Student: The target is the damage-inducible protein DinB from the Bacteroidota/Chlorobiota group: MKEHFLKLFEYNNWANNKILEIILKENDFPQIALKYFSHLLIAEKTWMVRIKSKEVPSNDFWPEISKNEFRELINKNINEYLELINNSNDKLFDEKIKYKTSKGIEFDSTLKDILTHISMHSMYHRGQVNTALRNSGLEPVNIDFITYTRI

The starting minibinder is: QNFLSPEEYDEQKQMMKEMLLALAKVLGEDYFKFKSEEALDEFAKKAMEIFENPDFDDSFLELLQENR

Tutor: Every structure and binding change we discuss is computed, not measured.

Student: Binder Phe51, in helix 2, rests against the target's Met120, His121 and Tyr124. What does F51R do?

Tutor: It is predicted to impair binding, so the starting sequence remains the working design. No reliable pose emerges. A charged side chain probably suits this largely nonpolar patch poorly.

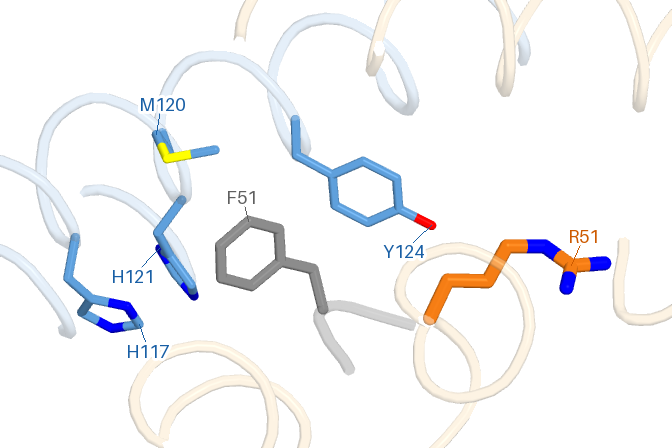
F51R beside target His117, Met120, His121 and Tyr124, with the old side chain gray, the new one orange and target residues blue. These views use one predicted model apiece and draw its polar contacts as dashes; the discussion ignores those that don't recur across predictions.

Student: Binder Phe56, in a loop, touches target His39, Ala43 and Phe61, and its backbone hydrogen-bonds to Ser102. What about F56L?

Tutor: Predicted binding is about the same, and we keep Phe56. Leucine holds those packing partners and adds target Thr46. Its backbone bonds to target Arg50 instead, while binder Asp58 loses its salt bridge there. An aromatic ring seems optional.

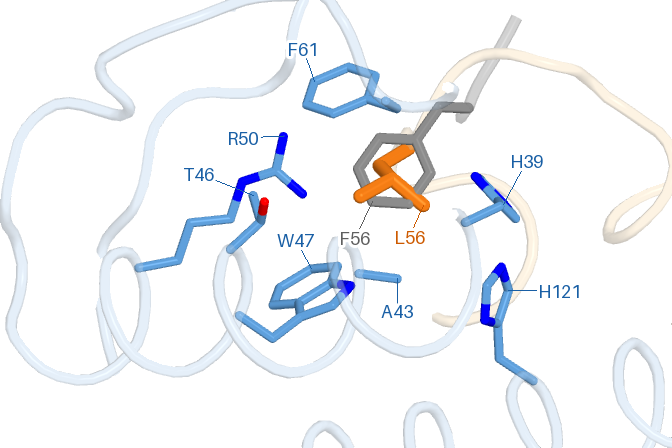
F56L near target His39, Ala43, Thr46, Arg50 and Phe61.

Student: Binder Met15, in helix 1, only grazes target Met123 and Asp144. How does M15L fare?

Tutor: Predicted binding hardly changes, so it is not adopted. Leucine makes no lasting contact, and methionine apparently had little to lose.

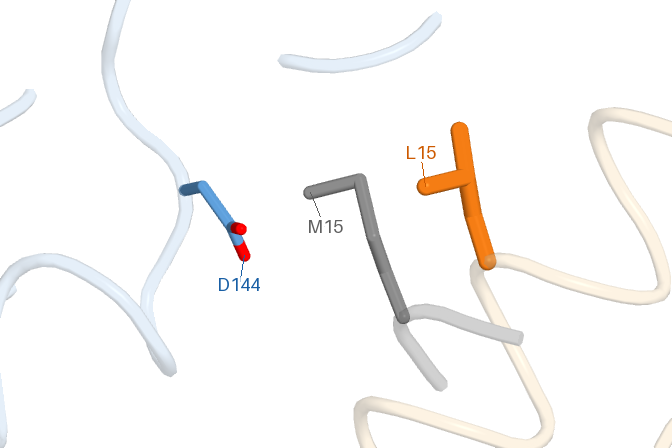
M15L near target Asp144.

Student: Suppose we combine A22S, Y31N, D58V and L61A. On the target, Ala22 brushes His4 and Phe145, and Tyr31 hydrogen-bonds to Asp113 and Thr116. Asp58 pairs with Arg50, while Leu61 nestles among Trp47, Ser109, Asp113, Ile114 and His117.

Tutor: The variant is predicted to bind about as well, and the working design stands. Asn31 loses contact and Ala61 keeps little. However, Ser22 hydrogen-bonds to target His4, and Val58 lies against target Trp47, Tyr99, Thr101 and Phe107. Gains may offset losses.

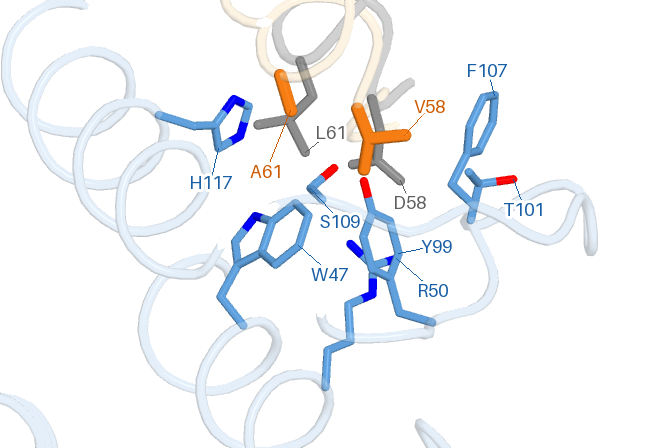
D58V and L61A among target Trp47, Arg50, Tyr99, Thr101, Phe107, Ser109 and His117.

Student: What if binder Met15, with its faint contacts, takes a branched side chain through M15V?

Tutor: Predicted binding stays level, and Met15 remains. Valine forms no persistent contact, again suggesting a peripheral position.

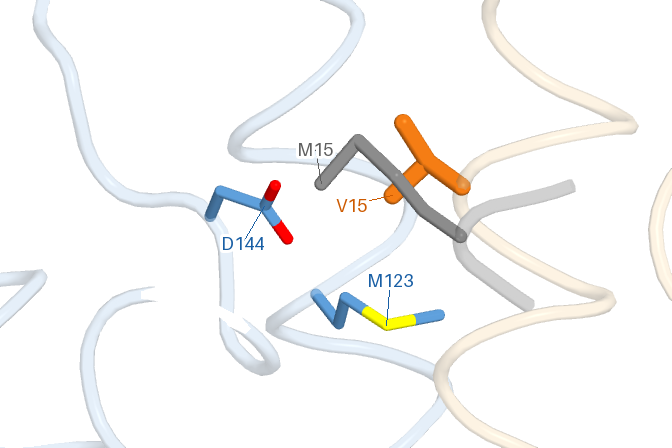
M15V near target Met123 and Asp144.

Student: Binder Glu52, in helix 2, leans on target Tyr124 and hydrogen-bonds to it. What happens with E52D?

Tutor: It is predicted to improve binding, and this becomes the working design. Aspartate keeps both interactions and adds a hydrogen bond to target Gln128. The shorter side chain seems to place its carboxylate where both partners can reach it.

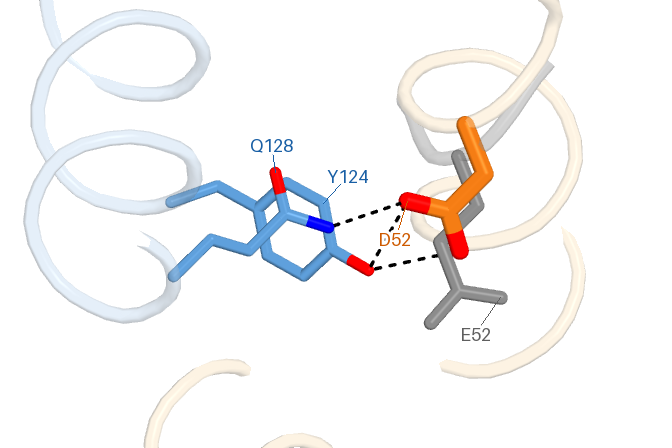
E52D beside target Tyr124 and Gln128.

Student: Binder Leu20, in helix 1, sits against target Met120. And L20T?

Tutor: Predicted binding is stronger, so Thr20 joins Asp52 in the working design. Threonine scarcely reaches Met120, but binder Phe43 now contacts it. The smaller residue may let its neighbors settle better, though its own contacts don't explain the gain.

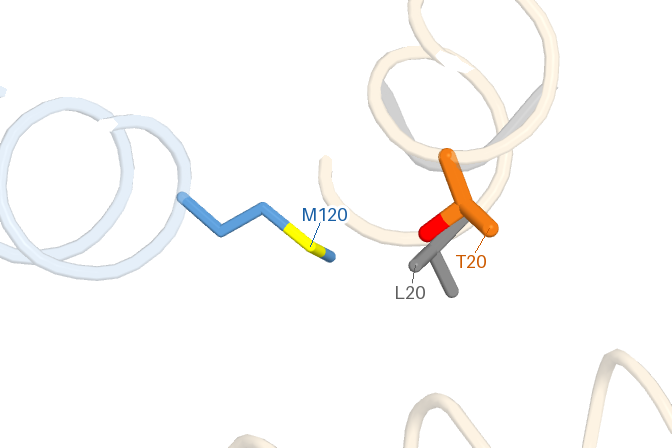
L20T beside target Met120.

Student: What about L23Q, V26N, M48Q and F51L together? On the target, Leu23 touches Leu8 and Met120, Val26 meets His4, Leu8 and Phe145, and Met48 lies on Tyr124. Phe51 covers His117, Met120, His121 and Tyr124.

Tutor: Predicted binding is far weaker, and the variant is dropped. There is no trustworthy pose. Three nonpolar contacts turn polar while a ring disappears, plausibly eroding the hydrophobic interface, but no single replacement can be blamed.

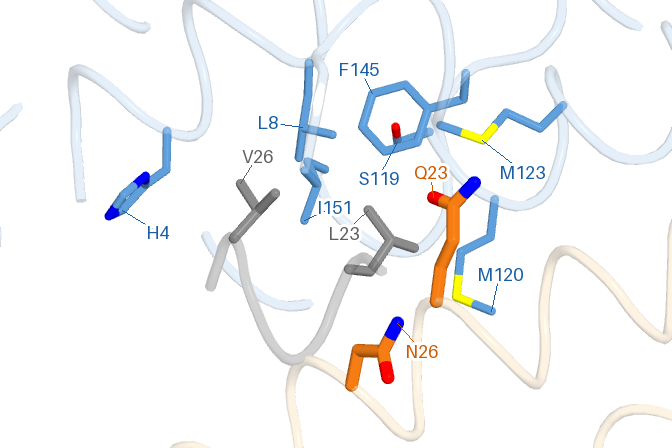
L23Q and V26N near target His4, Leu8, Met120 and Phe145, with the variant laid onto the earlier design's pose.

Student: Binder Met15 now has no stable contact with the target. What does the polar replacement M15Q do?

Tutor: It leaves predicted binding essentially unchanged and is not kept. Glutamine just brushes target Gly127, so polarity seems to matter little here.

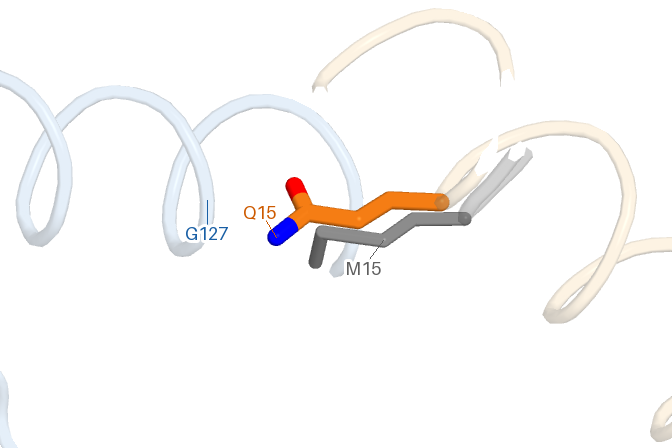
M15Q near target Gly127.

Student: Consider M19W, Y31W, F51L and D57T. Met19 touches target Met120 and Met123, Tyr31 bonds to target Asp113 and Thr116, Phe51 fills its patch around target His121, and Asp57 has no regular partner.

Tutor: Together they are predicted to diminish binding sharply, so none is retained. Trp19 keeps its partners and Thr57 reaches target Phe107. But Trp31 loses both hydrogen bonds, and Leu51 loses target His117 and a backbone bond to His125. Those losses may contribute, although an earlier variant tolerated losing Tyr31.

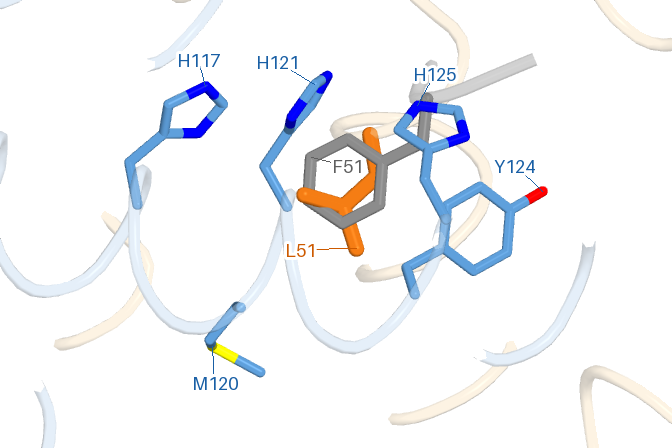
F51L beside target His117, Met120, His121, Tyr124 and His125.

Student: Binder Phe60, in helix 3, presses against target His117 and Met120. How does F60L compare?

Tutor: That variant is predicted to bind more weakly, so Phe60 stays. Leucine keeps both partners and even adds a backbone hydrogen bond to His117, while binder Phe51 loses touch with that histidine. The contacts give no clear explanation, but a broad ring may fill the space better.

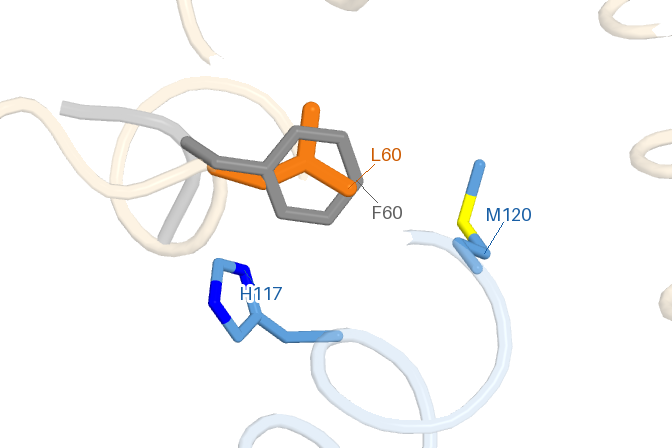
F60L beside target His117 and Met120.

Student: What of Q12L, F51W, F56H and D58Q? On the target, Gln12 hydrogen-bonds to Thr131, Phe51 spans His117 to His125, Phe56 now only skims His121, and Asp58 touches Thr101.

Tutor: Predicted binding is comparable, and the working design is unchanged. Trp51 still covers target Met120, His121 and Tyr124, and His56 hydrogen-bonds to target His39 and His121. Leu12 meets target Tyr124 and Gly127, while Gln58 gains aromatic neighbors. Another ring seems acceptable at 51, though the other replacements could mask a cost.

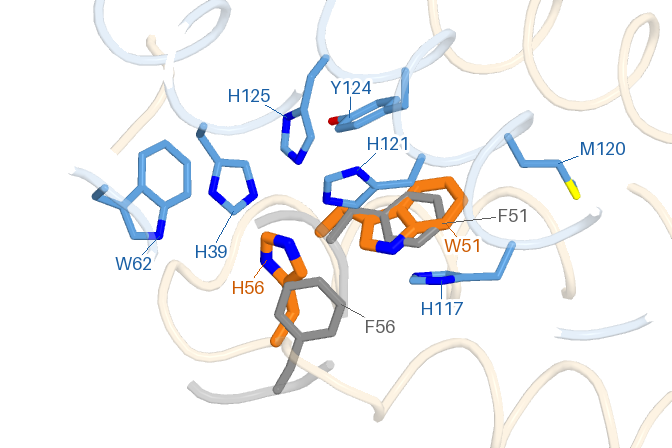
F51W and F56H near target His39, Trp62, Met120, His121 and Tyr124.

Student: Now take V26S, Y31N, F51M and L61W. Val26 sits by target His4, Leu8 and Phe145, and Tyr31 bonds to target Asp113 and Thr116. Phe51 covers target Met120 and its neighbors, and Leu61 occupies the pocket by target Trp47 and Ile114.

Tutor: This set is predicted to impair binding severely and is discarded. The binder shifts, Ser26 and Asn31 lose most or all contact, and Met51 keeps most of its partners. Trp61 touches only target Asp113. It may be too bulky for the pocket, but its effect is not isolated.

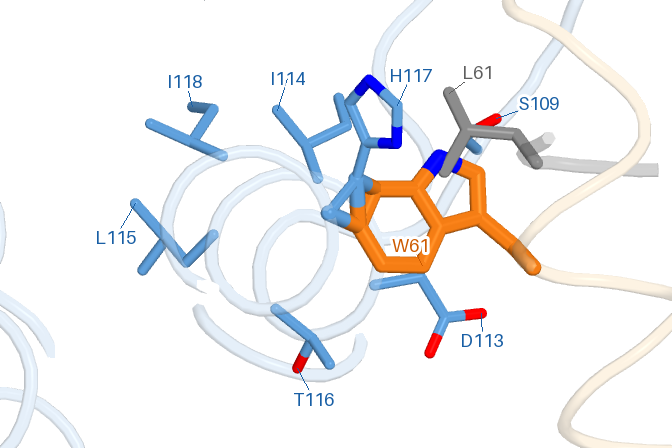
L61W near target Ser109, Asp113, Ile114 and His117.

Student: And T20L, L23M, L27Q and F60N? On the target, Thr20 grazes Met120, Leu23 touches Leu8 and Met120, Leu27 meets Phe5, Leu8 and Thr116, and Phe60 rests on His117 and Met120.

Tutor: Weaker binding is predicted, so we keep the working design. The pose moves: Leu20 regains target Met120, Met23 turns to target His4 and Phe5, Gln27 touches only target Met1, and Asn60 disengages. Undoing Thr20 and removing the ring at 60 both fit the single-replacement results, though the blame can't be divided.

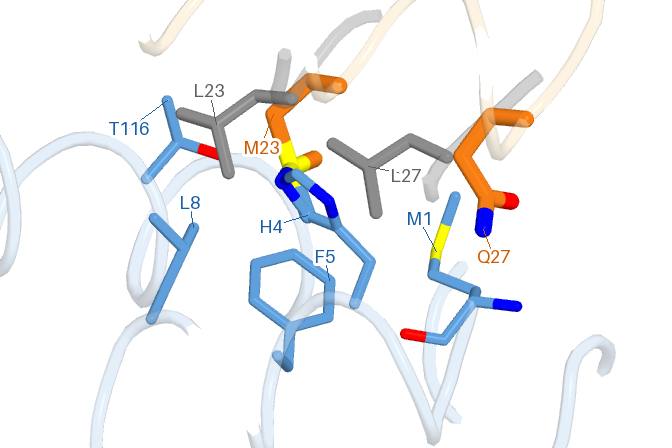
L23M and L27Q near target Met1, His4, Phe5, Leu8 and Thr116, with the old binder laid onto the new pose.

Student: How about L4M, Q14E, V26M and L27F? Leu4 brushes target Thr131, and Gln14 has no consistent contact. Val26 meets target His4, Leu8 and Phe145, while Leu27 meets target Phe5, Leu8 and Thr116.

Tutor: The combination is predicted to boost binding, and all four enter the working design. Phe27 spreads across target Met1, His4, Phe5 and Leu8, and Met26 keeps His4 and Leu8. Met4 touches the target only lightly, and Glu14 remains unengaged. Larger nonpolar side chains may cover the target's N-terminal helix better, but credit belongs to the group.

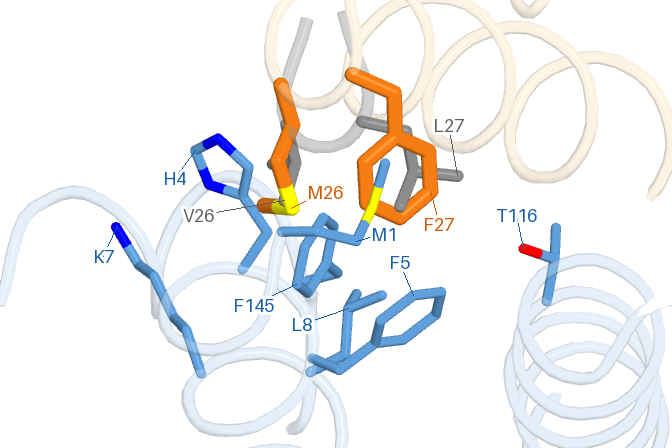
L27F and V26M against target Met1, His4, Phe5 and Leu8.

Student: Binder Asp52 hydrogen-bonds to target Tyr124 and Gln128. What does D52L do?

Tutor: It is predicted to diminish binding, so Asp52 stays. Leucine still lies against Tyr124 but can form neither bond, and binder Phe3 loses contact with target Tyr36, Gln128 and Thr131. Alongside the glutamate result, this suggests that well-placed hydrogen bonds matter more than packing here.

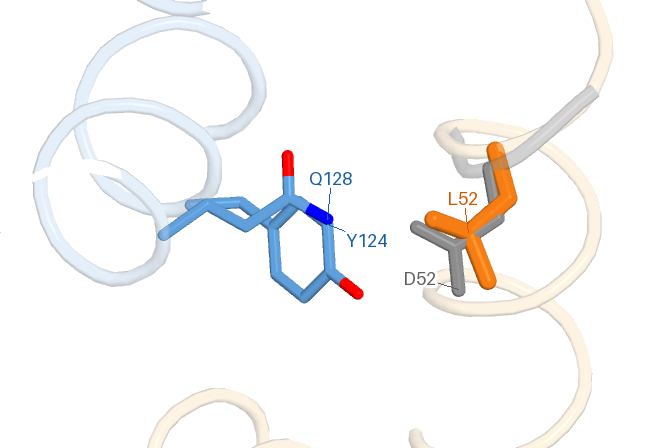
D52L beside target Tyr124 and Gln128.

Student: Arg68, at the binder's C-terminus, forms a salt bridge with target Asp113 but sits near the like-charged target Lys112. What about R68Q?

Tutor: Predicted binding barely moves, and Arg68 remains. Glutamine hydrogen-bonds to Asp113, so losing attraction and repulsion together may roughly balance.

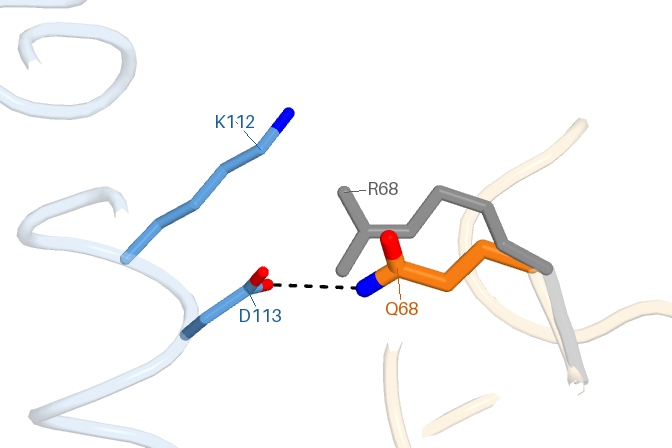
R68Q near target Lys112 and Asp113.

Student: Suppose we make M15E, L23F, A24G and M26I. Met15 skims target Met123, Leu23 touches target Leu8 and Met120, Ala24 has no lasting contact, and Met26 lies on target His4 and Leu8.

Tutor: The variant is predicted to bind more weakly and is set aside. Phe23 gains partners, and Glu15 bonds to the backbone of target Phe145 and Ile146. However, Glu15 also approaches the negative target Asp144, Ile26 loses Leu8 and a backbone bond to His4, and Gly24 may loosen helix 1. Any of these could outweigh the added contacts.

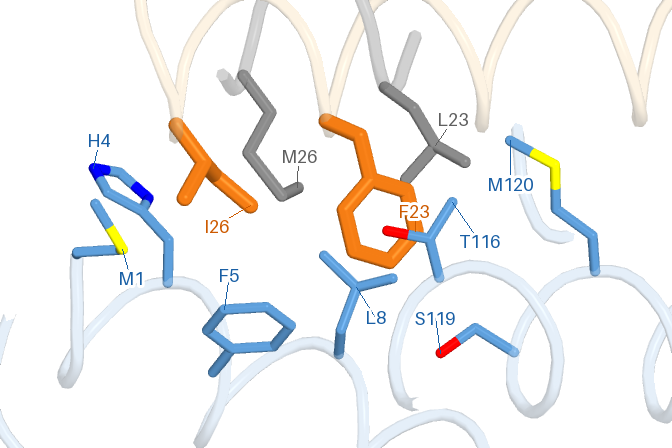
L23F and M26I near target Met1, His4, Phe5, Leu8, Thr116, Ser119 and Met120.

Student: What happens with E8D, M15L, L61M and L64I? On the target, Glu8 touches Thr131 and bonds to Asn135, Met15 grazes Met123, Leu61 fills the pocket by Trp47 and Ile114, and Leu64 meets Asp113 and Thr116.

Tutor: Predicted binding is much the same, so none carries forward. Asp8 adds a salt bridge with target Arg134, Leu15 makes no stable contact, Met61 keeps leucine's partners, and Ile64 retains only target Thr116. These conservative replacements seem to preserve the overall fit.

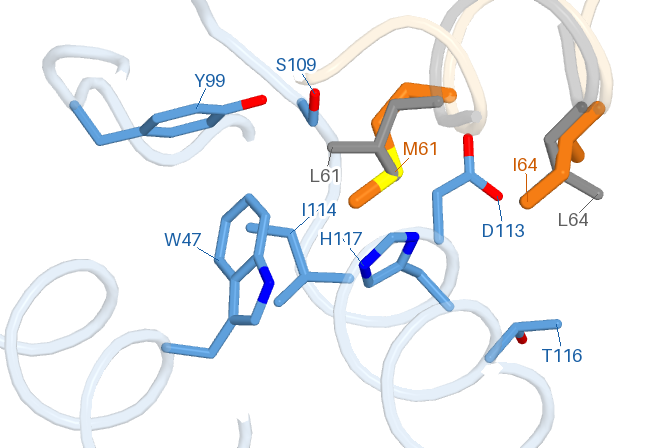
L61M and L64I near target Trp47, Ser109, Asp113, Ile114, Thr116 and His117.

Student: Which design comes out best overall?

Tutor: The one carrying L4M, Q14E, L20T, V26M, L27F and E52D, which is predicted to bind far more tightly than the start: QNFMSPEEYDEQKEMMKEMTLALAKMFGEDYFKFKSEEALDEFAKKAMEIFDNPDFDDSFLELLQENR

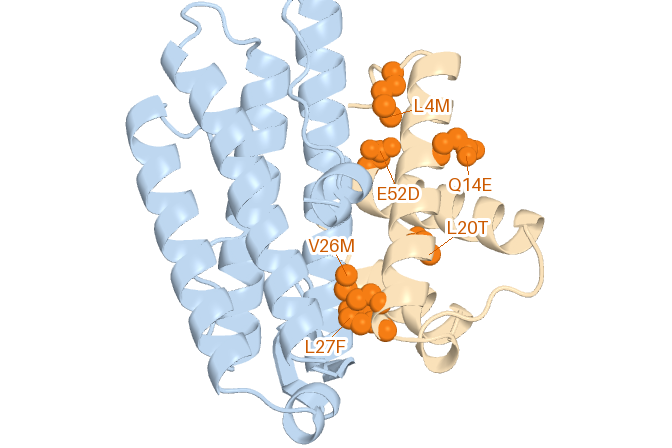
The final complex, with the target pale blue, the binder pale orange and side chains that differ from the start as orange spheres.

Student: So what does this target want from a binder?

Tutor: The predictions favor nonpolar coverage of the target's His117, Met120, His121 and Tyr124, with aromatic rings at binder positions 51 and 60. Beside them, a short aspartate at 52 can hydrogen-bond to target Tyr124 and Gln128. At binder position 20, threonine is preferred over leucine.

Against the target's N-terminal helix, they favor binder Leu23, Met26 and Phe27, though that evidence comes from grouped replacements. Leucine or methionine fits binder position 61. Binder Tyr31 supplies hydrogen bonds, but its loss can be tolerated in combination, and positions 15, 56 and 68 allow some variety.

The predictions argue against arginine at 51, leucine at 52 or 60 and, less certainly, great bulk at 61 or polar residues along the binder's hydrophobic face at 23, 26 and 27.